Engineer: What surface does this antibody Fv cover on its target, a family I36 peptidase inhibitor from Streptosporangiaceae?

Target: MTSIKRMLQLAAMGGALAAGVTVLPATAAHAANNCDGTYTTYTYEVFCYTSDWDEFRAKVRCYKIGSSSYTTRYGAWTRVGTARSVAKCTTSEEPASGSWLFRNV

Starting antibody: VH: EVQLVQSGAEVKKPGESLKISCKGSGYTFTNNMIGWVRQMPGKGLEWMGYIFAGYSLTRYSEKFKVQVTISADKSISTAYLQWSSLKASDTAMYYCARDGGGSGYSNALAVWGQGTLVTVSS VL: DIVMTQTPLSLSVTPGQPASISCRSSQSLEDSEGISELHWYLQKPGQSPQLLIYEVSNRASGVPDRFSGSGSGTDFTLKISRVEAEDVGVYYCMQDSKNPTTFGQGTKVEIK

Here is the predicted structure of the unmutated complex.
Amino acid sequence: MTSIKRMLQLAAMGGALAAGVTVLPATAAHAANNCDGTYTTYTYEVFCYTSDWDEFRAKVRCYKIGSSSYTTRYGAWTRVGTARSVAKCTTSEEPASGSWLFRNV
Amino acid sequence: EVQLVQSGAEVKKPGESLKISCKGSGYTFTNNMIGWVRQMPGKGLEWMGYIFAGYSLTRYSEKFKVQVTISADKSISTAYLQWSSLKASDTAMYYCARDGGGSGYSNALAVWGQGTLVTVSS
Amino acid sequence: DIVMTQTPLSLSVTPGQPASISCRSSQSLEDSEGISELHWYLQKPGQSPQLLIYEVSNRASGVPDRFSGSGSGTDFTLKISRVEAEDVGVYYCMQDSKNPTTFGQGTKVEIK
Repeated sequence: MTSIKRMLQLAAMGGALAAGVTVLPATAAHAANNCDGTYTTYTYEVFCYTSDWDEFRAKVRCYKIGSSSYTTRYGAWTRVGTARSVAKCTTSEEPASGSWLFRNV
Repeated sequence: EVQLVQSGAEVKKPGESLKISCKGSGYTFTNNMIGWVRQMPGKGLEWMGYIFAGYSLTRYSEKFKVQVTISADKSISTAYLQWSSLKASDTAMYYCARDGGGSGYSNALAVWGQGTLVTVSS
Repeated sequence: DIVMTQTPLSLSVTPGQPASISCRSSQSLEDSEGISELHWYLQKPGQSPQLLIYEVSNRASGVPDRFSGSGSGTDFTLKISRVEAEDVGVYYCMQDSKNPTTFGQGTKVEIK
């Protein structure tokens, strides 16, 4: 059950966001996820334009400066198409490895 | 389509320097990590470290921390793995791989290069 | 470093029969939200590794549904419901929950 929904997340690969508007993601996916993620100095910000899921949230690894350790931090659960979900690191951390999660409510 | 294309095979002698490359295409290079994985002949996969080109953030596994340098040139979407002085024990296949971060595939290594065989012998 | 232990290290399977590979971590892979960064890769003979399963149970794009993943905490399993000739190769689990990333030793799957 859960695996099928997560496979749909893969079909919407964020890397195709700009190109996908014109190509296969829109035609292949009555279930496609169309999301974009960007980094700021201390955040990872995600917006999902369309999806079969109800909500999404940002996920990011916050790496301590001068250390190999990190803390995984999450943004708020946000309704698809309405607002950004923002995962925040502290000012002593660097955001990397950003991604996002989906759920139904 | 997302691709990683690595530089060709190398035959080197101990003590020589080497820099191998991994060119990414089909995505925004600065949005993902590129990791390096070593596979010694007949052995399994070993994580070496990664670079996130957006900040030039590099992290190494402790085993490789002083043995190699990971770098990138974002103007040509290329990551590098570099030795200042090769040893015979560096003989291996080296893969680059891009994570799924920023594209919804989690941090899994979603895209792999074809590998670069490095042979170090006298 | 988190040690990832795969069992068995080698498997010889009759085509059409199931196969099961275990991967155990030396520490829990769950983060504060219960997410485990546990991934499975297949390296077919002469090829680069390819992603099969990410985050325990999610199949990557194009991966047949005969592959499934399960588990939690420290104990994870990859199952192939009916092994086919194209499934031969070495299967690796990998954790990316704790730095540094580490791989299991690999499980070689062959057709008997």

Analyst: Mostly strands. The light chain sets acidic side chains against target Arg57, Lys59 and Arg61, while the heavy chain covers target Tyr39, Tyr63 and Pro95 through Ser97. Numbering runs sequentially along each chain. All structures and outcomes here are predictions, untested by experiment.

Engineer: What does light-chain Arg59 to Gln do?

Analyst: This arginine has no stable target contact. The substitution is predicted to be neutral and is not kept. The pose shifts, but glutamine finds no partner either.

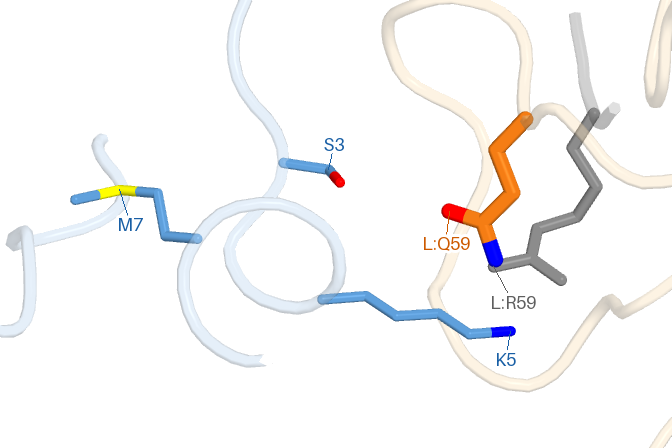
Light-chain Arg59 (gray) to Gln (orange), with target Ser3, Lys5 and Met7 in blue. These views use one predicted model apiece and draw its polar contacts as dashes; the description keeps to bonds found in a majority of the models.

Engineer: And heavy-chain Leu57 to Pro with light-chain Asn58 to Asp?

Analyst: The leucine rests against target Tyr63, while the asparagine has no lasting contact. Computed binding goes down. No reliable pose emerges, though proline might distort the loop.

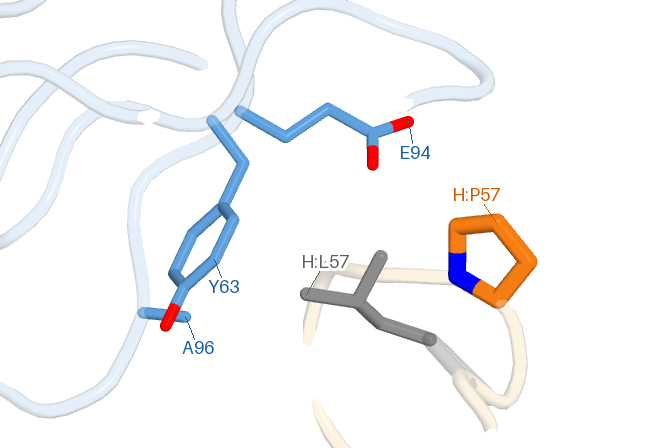
Heavy-chain Leu57 to Pro, with target Tyr63, Glu94 and Ala96.

Engineer: What about heavy-chain Tyr55 to Phe and Tyr105 to Phe, with light-chain Tyr54 to Leu?

Analyst: The first lies against target Pro95, the second grazes target Ser99, and the third has no regular contact. This mutant is predicted to bind worse, so the starting design stays. Its placement is too uncertain to explain why.

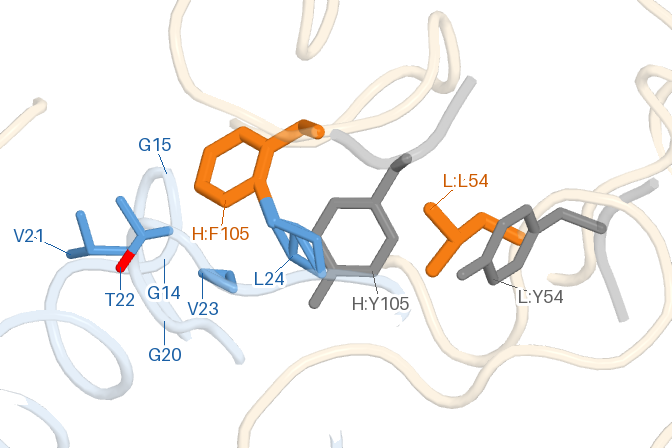
Heavy-chain Tyr105 to Phe and light-chain Tyr54 to Leu, with target Val21, Thr22, Val23 and Leu24.

Engineer: How does light-chain Thr101 to Tyr fare?

Analyst: The threonine does not consistently reach the target. Predicted affinity increases, making this the best design so far. Tyrosine hydrogen-bonds to target Arg61, probably thanks to its longer reach. The pose also shifts, bringing heavy-chain Asn31 against target Tyr39.

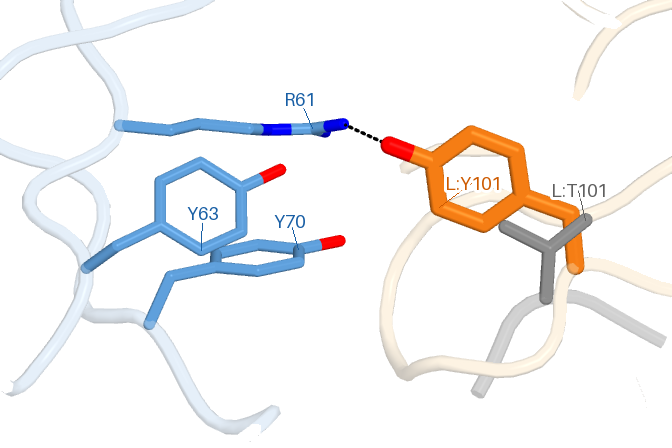
Light-chain Thr101 to Tyr, with target Arg61, Tyr63 and Tyr70.

Engineer: From there, heavy-chain Tyr55 to Arg and Ser106 to Gly, with light-chain Ser97 to Ala?

Analyst: The tyrosine touches target Glu94 and Pro95, hydrogen-bonding to the latter's backbone. Heavy-chain Ser106 bonds to target Lys59, and the light-chain Ser97 backbone to target Tyr70. Computed binding is about unchanged, so none is kept. Arginine bonds to the backbones of target Thr40 and Pro95, alanine preserves its backbone bond, and glycine loses the lysine bond. Gains and losses may cancel.

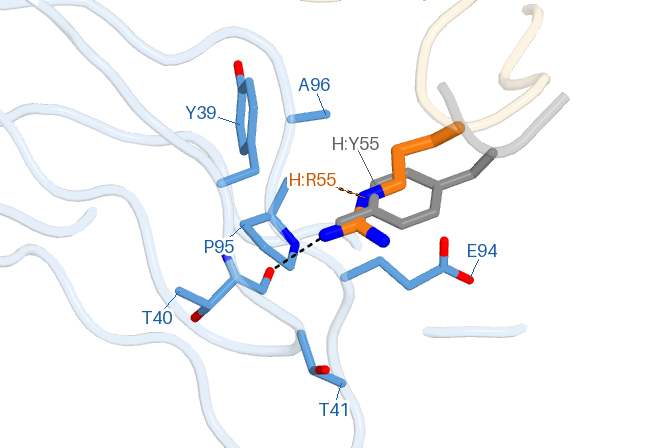
Heavy-chain Tyr55 to Arg, with target Thr40, Glu94 and Pro95.

Engineer: What of heavy-chain Ser106 to Tyr, with light-chain Arg59 to Met and Asn99 to Ile?

Analyst: The serine bonds to target Lys59 and the asparagine to the target Ser68 backbone; the arginine has no stable partner. Predicted affinity decreases sharply. Tyrosine may be too bulky here, but without a dependable pose that is a guess.

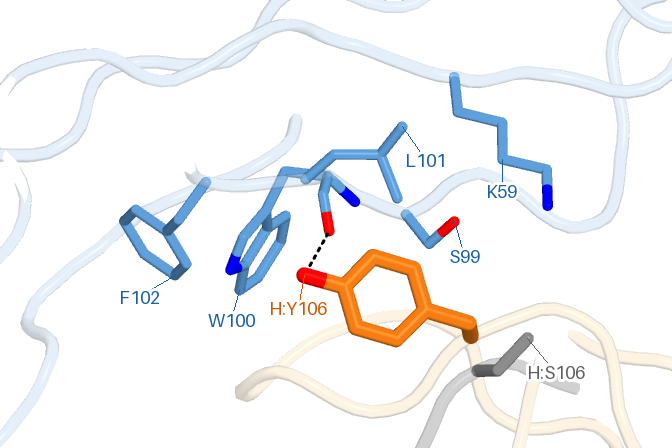
Heavy-chain Ser106 to Tyr, with target Lys59, Ser99 and Trp100.

Engineer: And heavy-chain Tyr55 to Arg and Gly102 to Asp, with light-chain Ser97 to Ala?

Analyst: The tyrosine and serine have the contacts just described, and the glycine skims target Tyr44 and Gly98 through Trp100. This mutant is predicted to bind better, and all three substitutions carry forward. Arginine again bonds to the target Thr40 and Pro95 backbones, aspartate sits against target Trp100, and alanine only brushes target Tyr70. Aspartate plausibly helps, but the earlier neutral combination also altered heavy-chain Ser106, so its effect is not isolated.

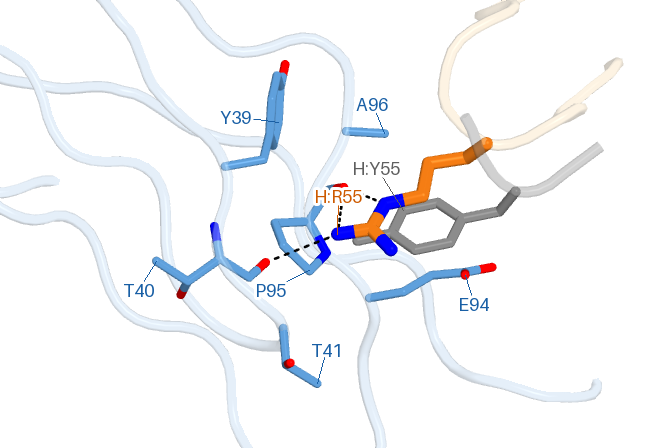
Heavy-chain Tyr55 to Arg, with target Tyr39, Thr40, Glu94 and Pro95.

Engineer: How about heavy-chain Asp102 to Asn, with light-chain Glu33 to Gln and Asp96 to Thr?

Analyst: The first touches target Trp100; the others form salt bridges with target Arg57 and Arg61, respectively. The set is predicted to be neutral and is dropped. In a shifted pose, hydrogen bonds stand in for both bridges, and asparagine bonds to target Tyr44 and Gly98, perhaps compensating.

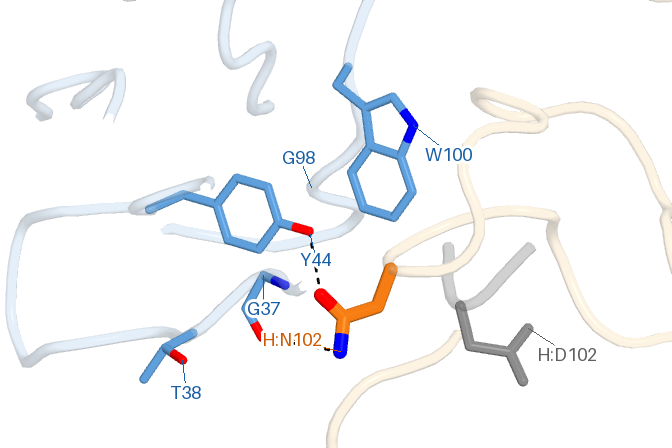
Heavy-chain Asp102 to Asn, with target Gly37, Tyr44 and Gly98, and the old binder overlaid on the new pose.

Engineer: And heavy-chain Arg55 to Asn and Leu57 to Phe, with light-chain Asp31 to Tyr?

Analyst: The arginine holds target Thr40 and Pro95, the leucine meets target Tyr63, and the aspartate hydrogen-bonds to target Tyr74. Computed binding goes down steeply. Three contact points change together, and there is no trustworthy pose to single one out.

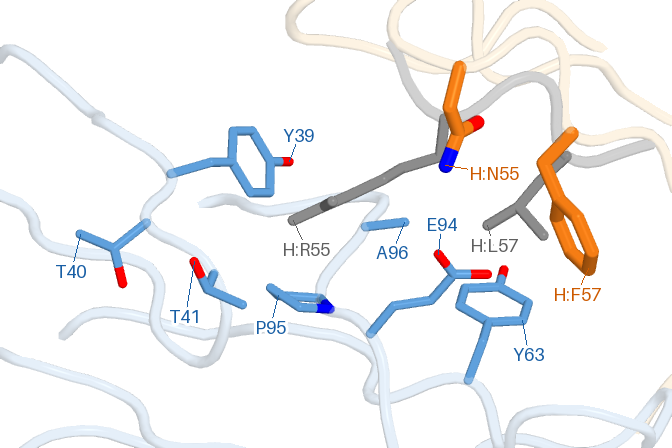
Heavy-chain Arg55 to Asn and Leu57 to Phe, overlaid on the earlier pose, with target Thr40, Tyr63 and Pro95.

Engineer: What happens with heavy-chain Tyr50 to Leu and Phe52 to Leu, plus light-chain Glu33 to Trp?

Analyst: The tyrosine hydrogen-bonds to target Tyr63, the phenylalanine covers target Tyr39, Ala96 and Ser97, and the glutamate pairs with target Arg57. The mutant is predicted to bind far worse. The pose moves, heavy-chain Leu50 hardly reaches its partner, and heavy-chain Leu52 retains most of its packing. Tryptophan lies against the arginine but cannot balance its charge. The lost polar contacts may be responsible.

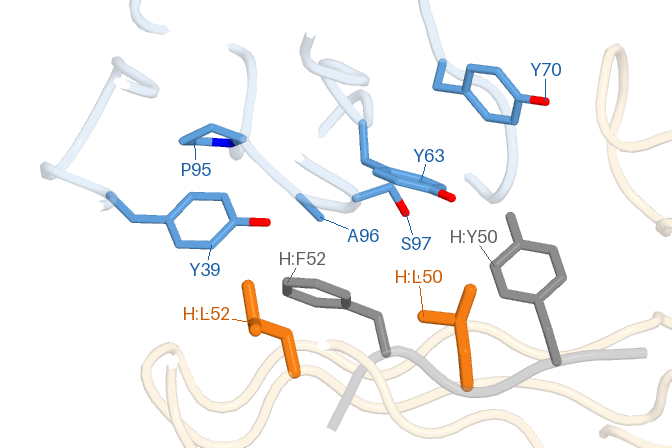
Heavy-chain Tyr50 to Leu and Phe52 to Leu, with target Tyr39, Tyr63 and Ala96.

Engineer: And heavy-chain Tyr105 to Glu and Ser106 to Gly?

Analyst: The tyrosine grazes target Trp100, and the serine bonds to target Lys59. Computed binding goes up, and this becomes the best design so far. Glutamate makes little contact, but the backbones of heavy-chain Gly106 and Gly101 now hydrogen-bond to target Ser99. Flexible glycine may let the loop settle against the strand, although it formed no such bond in the earlier neutral mutant, so context seems to matter.

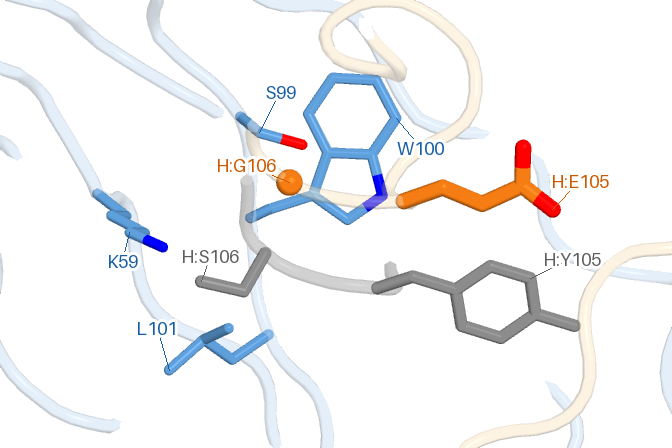
Heavy-chain Tyr105 to Glu and Ser106 to Gly, with target Lys59, Ser99 and Trp100.

Engineer: What about light-chain Asp96 to Lys, Lys98 to Ile and Tyr101 to Leu?

Analyst: The aspartate and tyrosine both engage target Arg61, while the lysine brushes target Tyr70. The combination is predicted to be strongly deleterious. No clear pose results, but placing a positive charge near that arginine while removing its partners is a likely cause.

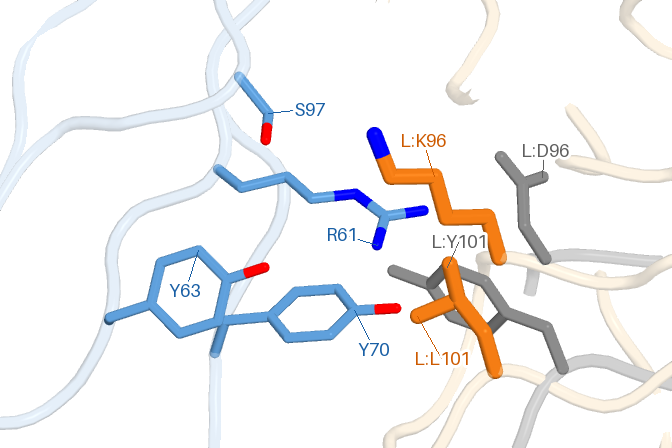
Light-chain Asp96 to Lys and Tyr101 to Leu, with target Arg61, Tyr63 and Tyr70.

Engineer: And heavy-chain Leu57 to Arg?

Analyst: The leucine still leans on target Tyr63. Predicted affinity decreases greatly, even though arginine gains a salt bridge with target Glu94. That bridge apparently cannot replace hydrophobic packing against the ring.

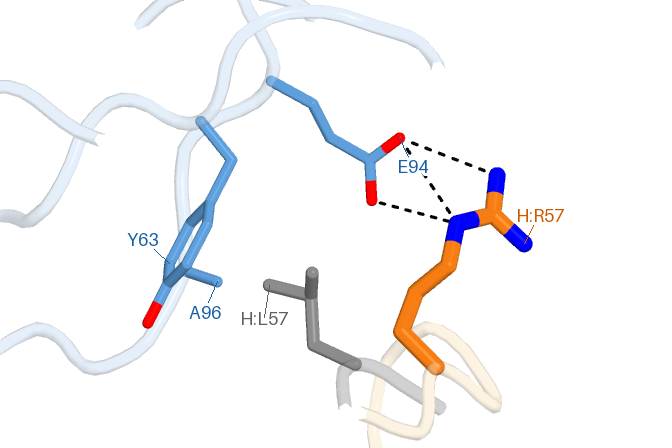
Heavy-chain Leu57 to Arg, with target Tyr63, Glu94 and Ala96.

Engineer: How do heavy-chain Thr28 to Ile and Asn107 to Tyr fare with light-chain Asp31 to Ala?

Analyst: The threonine has no persistent contact, the asparagine bonds to target Arg61 and the target Ser97 backbone, and the aspartate to target Tyr74. Computed binding goes down markedly. Tyrosine keeps the backbone bond but not the one to arginine, and neither isoleucine nor alanine engages. The pose shifts and light-chain Glu37 loses its bridge to target Arg61, possibly through crowding by the new ring.

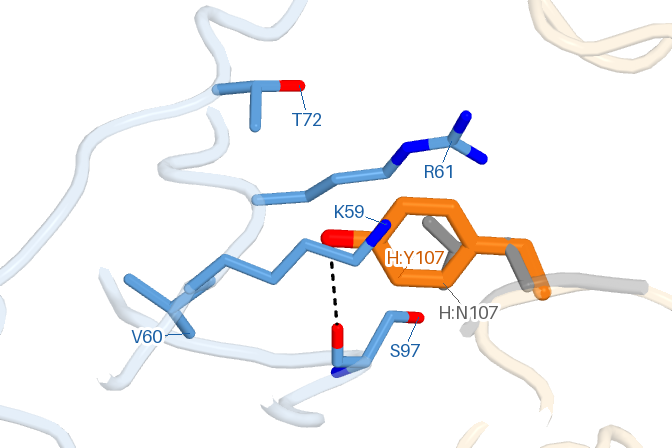
Heavy-chain Asn107 to Tyr, with target Lys59, Arg61 and Ser97.

Engineer: And heavy-chain Ser103 to Asp with light-chain Asp96 to Thr?

Analyst: The serine skims target Trp100, and the light-chain aspartate pairs with target Arg61. Predicted affinity holds about level, so neither is kept. The new aspartate stays peripheral, and threonine retains a backbone bond to the arginine, suggesting this salt bridge is dispensable.

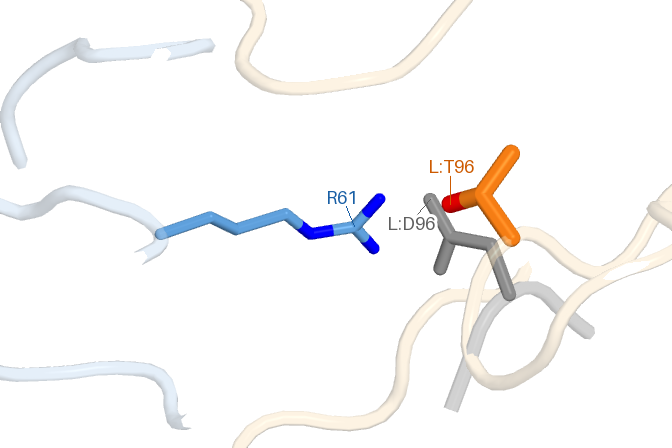
Light-chain Asp96 to Thr, with target Arg61.

Engineer: Which design is best overall?

Analyst: The one with heavy-chain Tyr55 to Arg, Gly102 to Asp, Tyr105 to Glu and Ser106 to Gly, plus light-chain Ser97 to Ala and Thr101 to Tyr. It is predicted to bind far better than the start, with moderate confidence in its interface.

Its sequence: VH: EVQLVQSGAEVKKPGESLKISCKGSGYTFTNNMIGWVRQMPGKGLEWMGYIFAGRSLTRYSEKFKVQVTISADKSISTAYLQWSSLKASDTAMYYCARDGGDSGEGNALAVWGQGTLVTVSS VL: DIVMTQTPLSLSVTPGQPASISCRSSQSLEDSEGISELHWYLQKPGQSPQLLIYEVSNRASGVPDRFSGSGSGTDFTLKISRVEAEDVGVYYCMQDAKNPYTFGQGTKVEIK

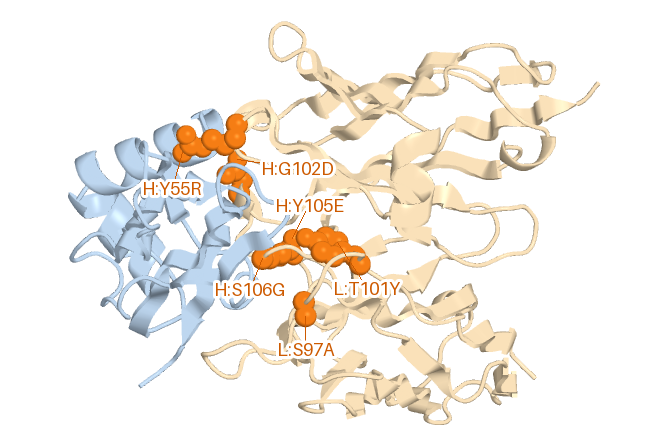
The final complex, with the target pale blue, the antibody pale orange and substituted side chains as orange spheres.

Engineer: So what does this target want from a binder?

Analyst: The predictions favor acidic or polar partners for its basic patch. Target Arg61 is met by light-chain Glu37, Asp96 and the long-reaching Tyr101, plus heavy-chain Asn107. Target Lys59 pairs with light-chain Glu37 and Glu55, while light-chain Asp31 and Glu33 between them engage target Tyr74 and Arg57. Uncharged polar residues appear tolerable at light-chain 33 and 96.

On the heavy chain, they favor aromatics at 50 and 52 and leucine at 57, covering target Tyr63, Tyr39 and Ala96. In combination with other substitutions, heavy-chain Arg55 suits the backbones of target Thr40 and Pro95, a small polar residue suits heavy-chain 102, and heavy-chain Gly106 suits target Ser99.

They argue against trading heavy-chain Leu57 for a salt bridge. Less certainly, because those substitutions came in groups, they disfavor positive charge at light-chain 96, removing light-chain Asp31, and bulky rings at heavy-chain 106 or 107.